User: The target is a protein-tyrosine-phosphatase from Enterobacterales.

Target sequence: MIKMNPPILYIKAHLFKSTVAAVSLAEKNKTPNNICFAKRLLEVKNSPENLGKDKPVIYNGMKMLRSEKYAHLLSRTNALFPALPAKDYAQNNNVEAEYNKINELTQSFQYITVPNLQRYNDIGTAVCSQIRTSNGTAMPANKISINGQEIAMRCQYPKADHMAEHCRMLLEQKPAVVVVLSSSNDIADKGLPMYFCESGNYDGIQVAIAPKINKNTRVKVNTQIGSLILNHYNMKINDGQKESTHSVTHVTNWPDKTSINVMELNELTRYVKNKISDKCAENNNISEMPLIHCNAGVGRTGTLIGAMALADNANQHSVENIVLNMRKTGSGKMVQTLEQYQTLCEFNEMLRTGQP

Starting binder: VKVDEAIELLQELLELIAKSQVPSEDLNAIKTNADILLDRAYLKKLYGKDKKVSEEVKEFIEELKEEAKEIIEELKEDIKEEKKEEKKEKK

This is the structural model for those sequences.
């Protein structure tokens, strides 16, 4: 353990030398993306727009600008532990062997149970990314990160007797878009609470749904993507002090533990991403991270989140890497079946080749 | 150093940050690098020839952990002092 006196005003020469050496080593390693990123951070630091906004900070007893700290840490990360080249984890044609390796490595990740709040006791919640409400309640929910970037939230389907905590999470996290992938059959067969399409009150937290469900309104406000039927709602949550608004997309007919075809997955992925973009353009006080869940929040949920990540960065990340990241920061069962994994592999191939 | 040791240290660091519930851009910088390191450590475990990382990597992870602890402690103390000042002003 390095013991550092907290001398705000002191700069240690060996730490400064290490910083310069780490930047130089990153440049010598010729990792173009890392080099470009580090240079862009330095350019942002030195731009006229940012000099008055770039806060001084202390790191290891050295005073520096916050932007310099970010560049320093990233440069040291890349110098000390370079990215494994994509070809070194190059794939064979055996998709099942890849999936089995992912399952094996998953055993080393840390998960916790959330007694009483979680619907499925065999579905763990990653410790490193677990969502907590402001009153300290740990939720069966995570912020999913891919390569250090948070991209979506997942959760287990909320239990009726803990709906107030689910609504509090939504009120605080303010996802612009909520995507419910539990089918209408799932909801009917398992008695899942219809919190996203029927107005209600949960321990004083009022949920107002528009349009109200009726025969004419429900029929006229759906969208079809291939065989998928999507219903749309606007959900307002009010606890008497704060209010939030969410766009809900309910995919009514994606069966549990199954995949949809890659064209439907592509169109659904684009639909959700466009909805997020449109809603965030309308309101800058809401989160670009959607909340996406099915029953357990792992299978269909992992498929859609994985597709969203592939669509953003597919040419830079493998399906294996994305699924491992979702399991590291979500649940050990993210992408719950081999069929779902195969679908993501087919989807990625479609993105790489442009062929459906 | 076995890559499993680095993984454990990075998981502890990420858990420390997550449980703190202290919003800080300085913690975000540490969290971002811990996420990157952890991802690379898992890939090394899965595909690496020797399943090891350098002692310098381990030392860097420990440095990040100590920095995160210091940031969290300083922010918690600032919150306590603000609450004391608020009580004095409202009396």

All structures and outcomes here are computed predictions, not measurements.

What happens on changing the binder's alanine 18 to histidine, glutamate 25 to proline and aspartate 39 to asparagine? On the target, Ala18 grazes Val127 and Cys128, Glu25 salt-bridges Arg66, and Asp39 hydrogen-bonds to Asn321 and Asn325.

Expert: This variant is predicted to bind better and becomes the incumbent, the base for further substitutions. His18 hydrogen-bonds to the target's Val127 backbone, Pro25 still touches Arg66, and Asn39 keeps both partners. The added bond may help, though no substitution is isolated.

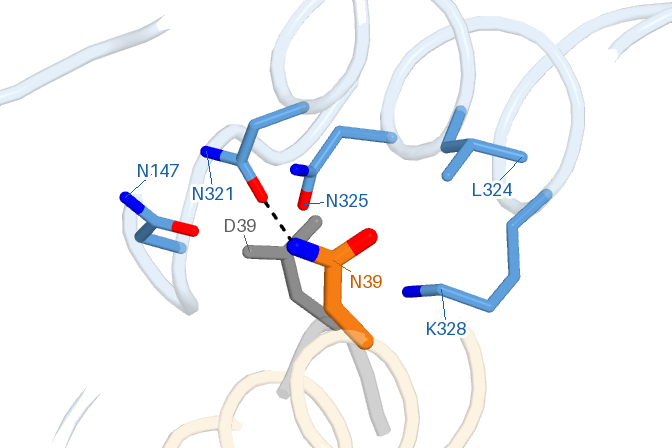
Aspartate 39 (gray) to asparagine (orange), with target Asn321 and Asn325 in blue. In every panel, a dashed line is a polar contact in that particular model; the text goes by what most predictions agree on, which may be fewer bonds.

User: What about asparagine 33 to serine and phenylalanine 60 to arginine? Both touch target Leu73 and Thr77; Phe60 also meets Arg76 and Leu80.

Expert: Binding is predicted to be far weaker. The pose shifts, and Ser33 lacks the hydrogen bond to Thr77. Arg60 sits near target Arg76, probably replacing hydrophobic packing with repulsion.

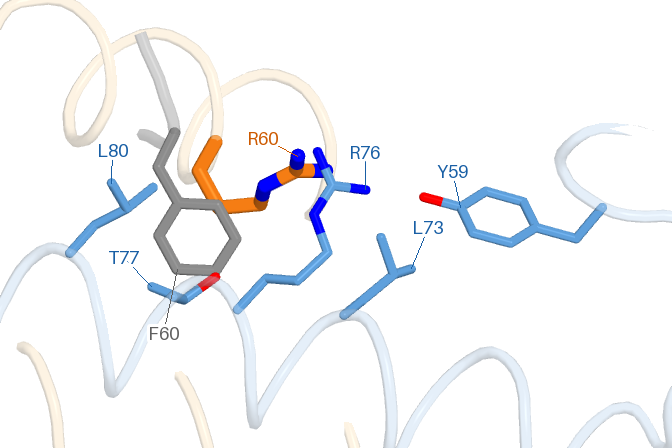
Phenylalanine 60 to arginine, with target Leu73, Arg76, Thr77 and Leu80.

User: And lysine 19 to aspartate, leucine 43 to histidine and glutamate 56 to aspartate? Lys19 has no steady partner, Leu43 touches target Leu324, and Glu56 grazes Leu80.

Expert: The set is predicted to be deleterious. Asp19 gains a salt bridge to target Arg132, but His43 leaves Leu324 for Tyr89 and Asn321. Losing hydrophobic contact may outweigh the gain.

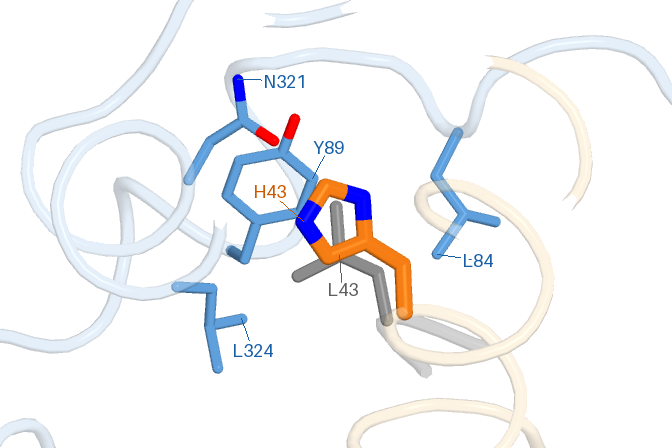
Leucine 43 to histidine, with target Tyr89, Asn321 and Leu324.

User: How about glutamate 15 to tyrosine, lysine 31 to glutamate and glutamate 63 to aspartate? The first two only brush the target, while Glu63 bonds to its Tyr59, Asn60 and Arg76.

Expert: This is predicted to bind worse. The binder shifts, and none of the new residues holds a steady contact. Asp63 may be too short to reach glutamate's partners.

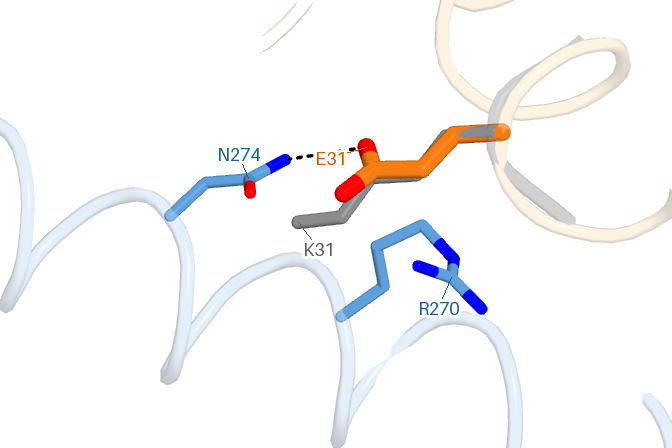
Lysine 31 to glutamate, with the old binder overlaid on the new pose and target Arg270 and Asn274 drawn.

User: What of aspartate 26 to proline, alanine 41 to leucine and valine 57 to isoleucine? Asp26 pairs with target Arg66; the others touch target Phe81, and Val57 also Leu80.

Expert: Predicted to bind more tightly, this becomes the incumbent. In a shifted pose, Pro26 rests against target Arg66 and Tyr70. Leu41 and Ile57 keep the same partners, plausibly covering that hydrophobic patch more fully.

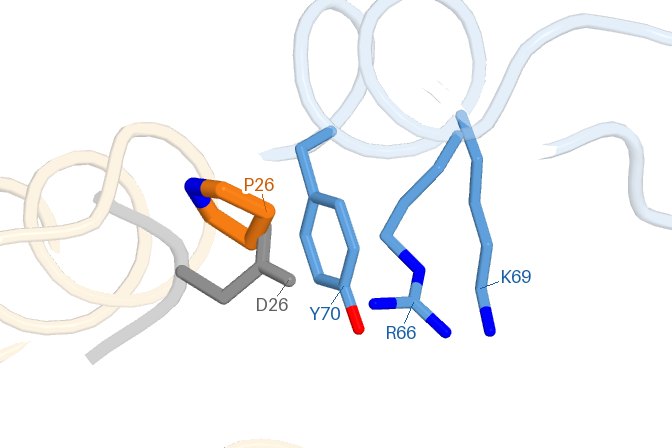
Aspartate 26 to proline, with target Arg66, Lys69 and Tyr70.

User: Then proline 26 to glutamate and isoleucine 57 to serine, at those same contacts?

Expert: They are predicted to destabilize the complex severely. No reliable pose emerges, so any explanation is tentative, but small, polar serine seems ill suited to target Leu80 and Phe81.

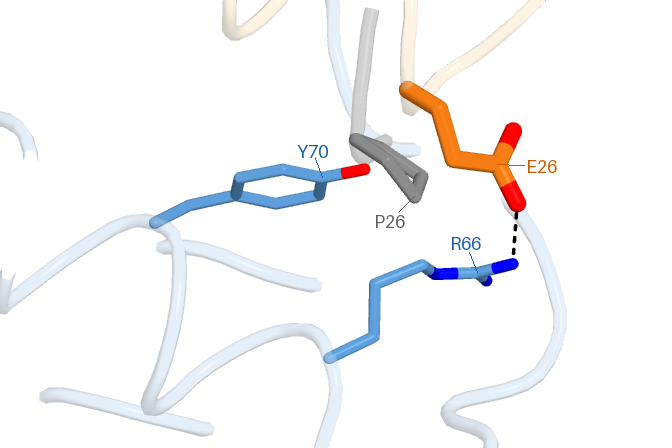
Proline 26 to glutamate, with target Arg66 and Tyr70.

User: Consider aspartate 35 to serine, lysine 45 to tryptophan and tyrosine 47 to asparagine. Asp35 pairs with target Lys328, Lys45 touches Leu105, and Tyr47 meets Leu84, Lys87 and Glu320.

Expert: The variant is predicted to bind far worse and cannot be placed with confidence. Lost charge pairing, lost aromatic packing or tryptophan's bulk could each contribute.

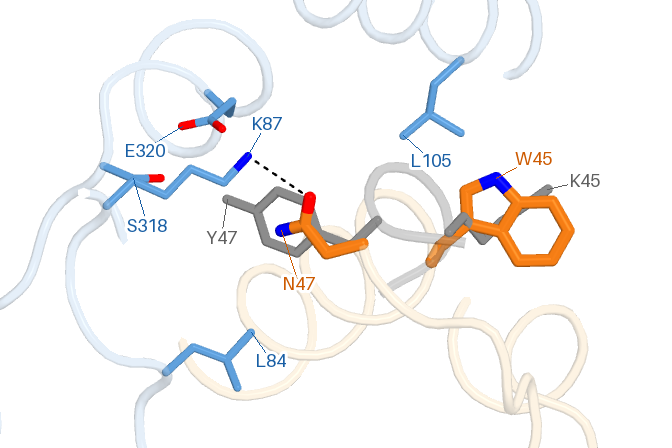
Tyrosine 47 to asparagine and lysine 45 to tryptophan, with target Leu84, Leu105 and Glu320.

User: And histidine 18 to asparagine, asparagine 33 to serine and aspartate 35 to glutamate? His18 lies along target Val127 to Gln130, Asn33 contacts Leu73, Leu74 and Thr77, and Asp35 meets Gly148 and Lys328.

Expert: Weaker binding is predicted. The pose moves, with Asn18 keeping most contacts. Ser33 retains only target Thr77, and Glu35 trades the Lys328 salt bridge for a hydrogen bond to Ser145; either loss might be responsible.

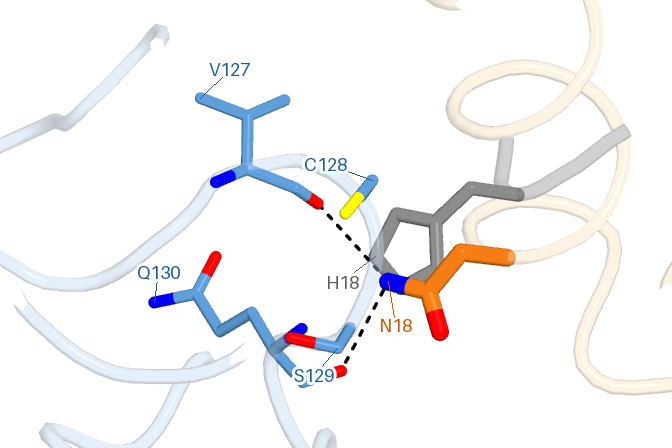
Histidine 18 to asparagine, with target Val127 through Gln130.

User: What if histidine 18 to asparagine comes with alanine 29 to arginine and tyrosine 42 to phenylalanine? Ala29 touches target Tyr70; Tyr42 touches Phe109 and Lys328.

Expert: That is predicted to be neutral, so the incumbent stays. Asn18 still bonds to the target backbone, Arg29 keeps Tyr70, and Phe42 keeps Phe109. This tolerance suggests that positions 33 and 35 account for the previous loss.

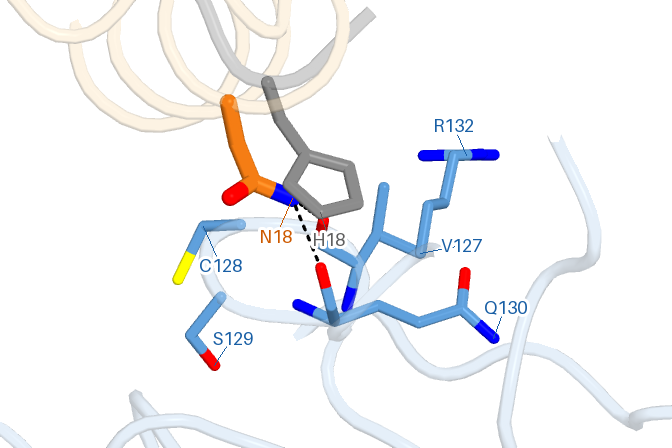
Histidine 18 to asparagine, with target Val127, Gln130 and Arg132.

User: How about arginine 40 to methionine, leucine 41 to arginine and glutamate 74 to aspartate? Arg40 hydrogen-bonds to target Asn78 and the Phe81 backbone, Leu41 touches Phe81, and Glu74 pairs with Arg66.

Expert: These are predicted to be strongly deleterious, leaving no dependable pose. Methionine cannot reproduce arginine's hydrogen bonds, and a charge at 41 probably suits target Phe81 poorly.

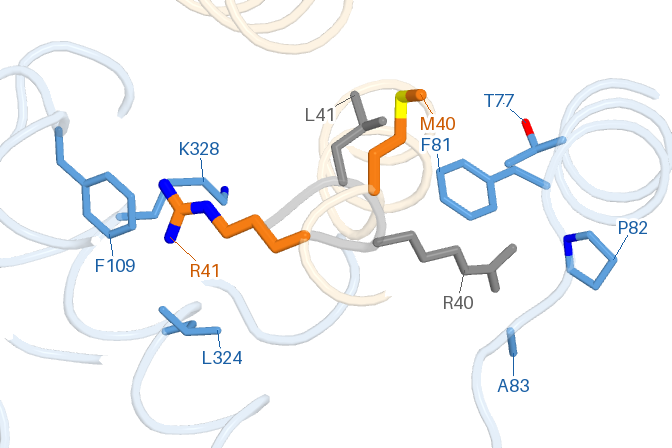
Arginine 40 to methionine and leucine 41 to arginine, overlaid on the earlier pose, with target Phe81, Pro82 and Ala83.

User: What about leucine 41 to valine, glutamate 63 to lysine and aspartate 78 to leucine? Their target partners are Phe81, Arg76 and, faintly, Lys55, respectively.

Expert: Binding is predicted to be much worse. Val41 still reaches Phe81, but Lys63 and Leu78 have no lasting partners. Reversing the charge beside target Arg76 is a likely cost.

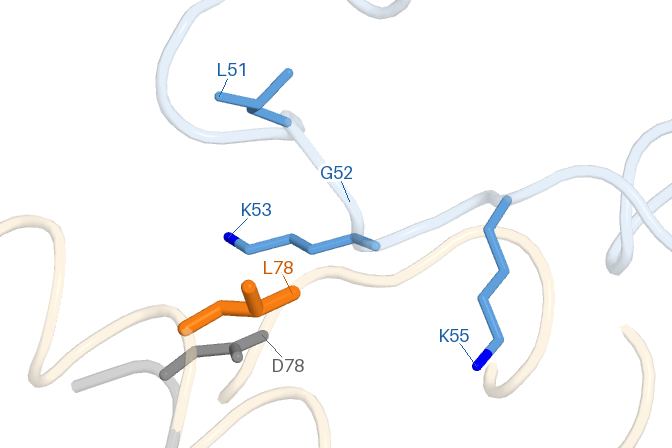
Aspartate 78 to leucine, with target Lys53 and Lys55.

User: And proline 26 to valine, arginine 40 to threonine and leucine 64 to isoleucine? Pro26 meets target Arg66 and Tyr70, Arg40 holds Asn78 and the Phe81 loop, and Leu64 touches Leu73.

Expert: This variant is predicted to bind far more weakly. The binder repositions: Val26 meets target Val44 and Tyr70, Ile64 meets Thr77, and Thr40 touches only Leu84. Losing arginine's network plausibly contributes.

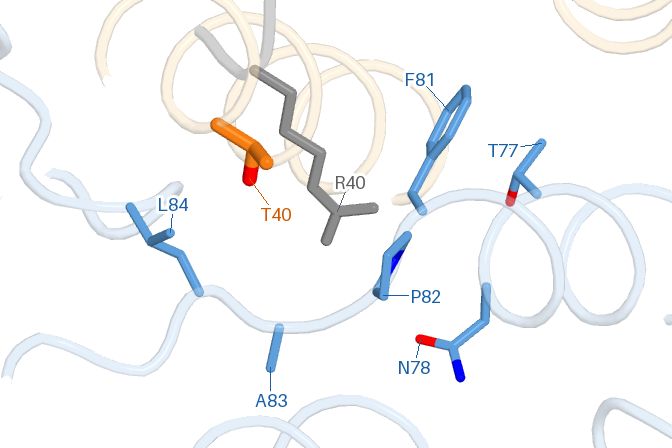
Arginine 40 to threonine, with target Asn78, Phe81 and Leu84.

User: Consider leucine 38 to tryptophan, asparagine 39 to histidine and tyrosine 47 to arginine. Leu38 touches target Lys328, Asn39 bonds to Asn325, and Tyr47 lies against Leu84, Lys87 and Glu320.

Expert: They are predicted to destabilize the complex greatly. Yet Trp38 and His39 keep those partners, and Arg47 salt-bridges target Glu320, although tyrosine's packing is gone. The contacts do not explain so large a loss.

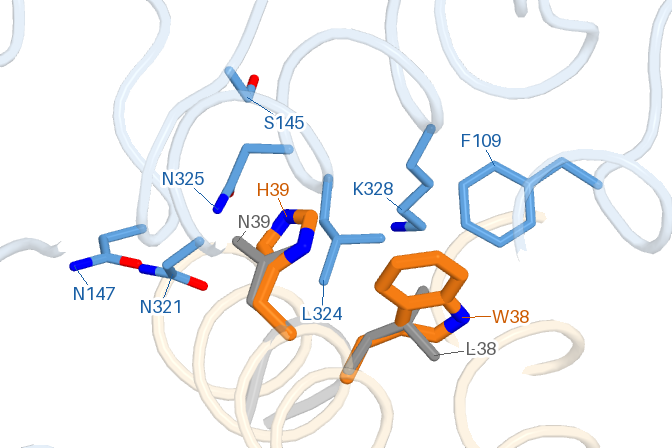
Asparagine 39 to histidine and leucine 38 to tryptophan, with target Phe109, Asn325 and Lys328.

User: What of asparagine 39 to glutamine, leucine 43 to phenylalanine and phenylalanine 60 to tyrosine? Asn39 meets target Asn325; Leu43 meets Leu84, Asn321 and Leu324; Phe60 spans Leu73 to Leu80.

Expert: Far weaker binding is predicted, despite new hydrogen bonds from Gln39 to target Asn321 and from Tyr60 to Leu73 and Thr77. Binder His18 and Thr32 lose bonds to the target backbone, so the larger residues may disturb the fit elsewhere.

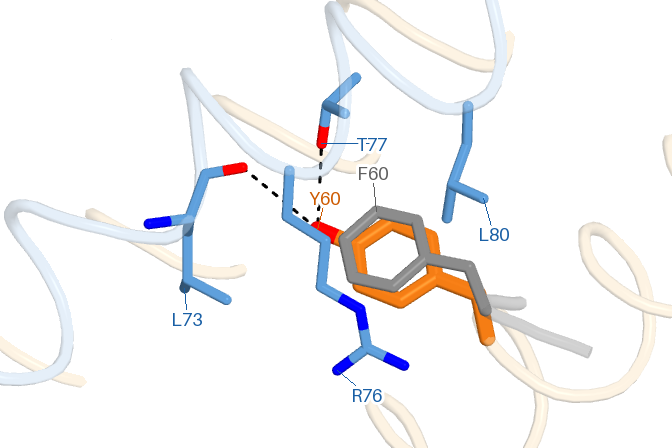
Phenylalanine 60 to tyrosine, with target Leu73, Arg76, Thr77 and Leu80.

User: How about glutamine 11 to lysine, alanine 29 to valine and glutamate 63 to aspartate? Gln11 brushes target Ser108 and Gln110, Ala29 touches Tyr70, and Glu63 pairs with Arg76.

Expert: The combination is predicted to be highly deleterious. Lys11 bonds to the target's Ser108 backbone and Val29 keeps Tyr70, but Asp63 loses the salt bridge, again suggesting that length matters there.

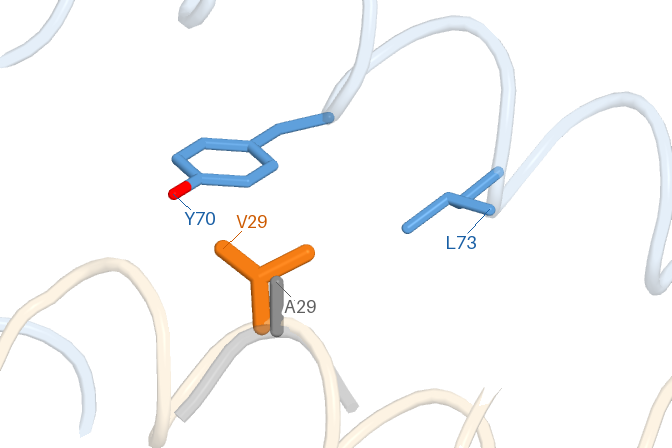
Alanine 29 to valine, with target Tyr70 and Leu73.

User: And isoleucine 30 to glutamate with aspartate 78 to glutamate? Ile30 rests on target Tyr70, and Asp78 grazes Lys55.

Expert: This pair is predicted to stabilize the complex and is kept. Glu30 salt-bridges target Lys69, while binder Asn28 and Thr32 take up contact with Tyr70. Glu78 has no steady partner, making Glu30 the likelier contributor, though it is not tested alone.

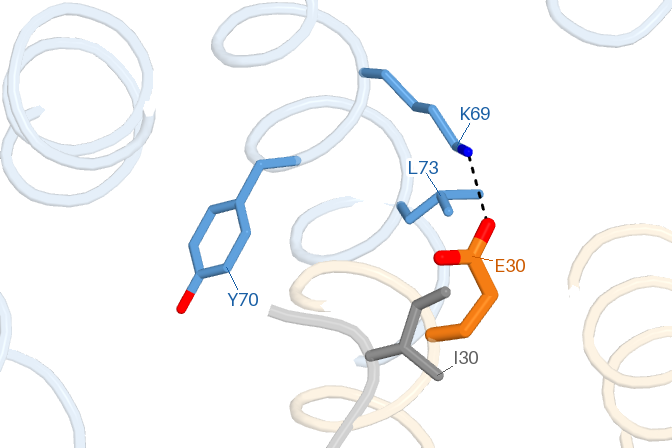
Isoleucine 30 to glutamate, with target Lys69, Tyr70 and Leu73.

User: Which design is best overall, and what does this target want?

Expert: The best is the latest incumbent: VKVDEAIELLQELLELIHKSQVPSPPLNAEKTNADILLNRLYLKKLYGKDKKVSEEIKEFIEELKEEAKEIIEELKEEIKEEKKEEKKEKK

It carries His18, Pro25, Pro26, Glu30, Asn39, Leu41, Ile57 and Glu78, and is predicted to bind far better than the start, with a confidently modelled interface.

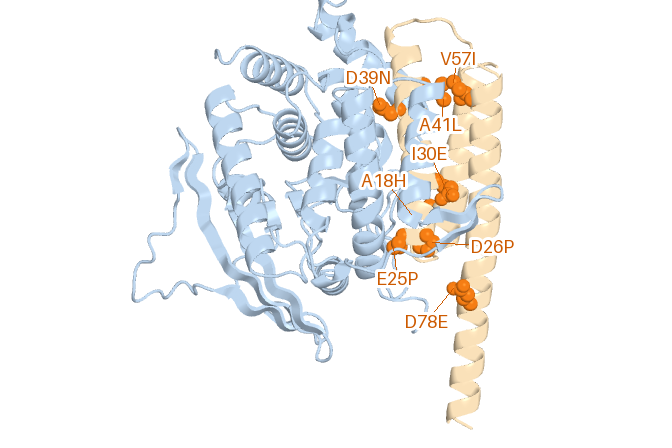
The final complex, with the target pale blue, the binder pale orange and substituted side chains as orange spheres.

The predictions favor an interface carried by the binder's second and third helices, although grouped substitutions make each preference an inference. Hydrophobic Leu41 and Ile57 cover target Phe81, Phe60 lies between target Leu73 and Leu80, and Leu43 and aromatic Tyr47 meet target Leu84.

Polar positions appear to need both suitable chemistry and reach: arginine at 40 for target Asn78 and the Phe81 backbone, glutamates at 30 and 63 for Lys69 and Arg76, aspartate at 35 for Lys328, and asparagines at 33 and 39 for Thr77 and Asn325. Histidine or asparagine at 18 can bond to the target's Val127 backbone, and proline suits 26.

The predictions disfavor positive charge near target Arg76, shortening binder residues 33, 40 or 63, polar groups at 41, 57 or 60, and extra bulk at 39 or 43, even when new hydrogen bonds appear.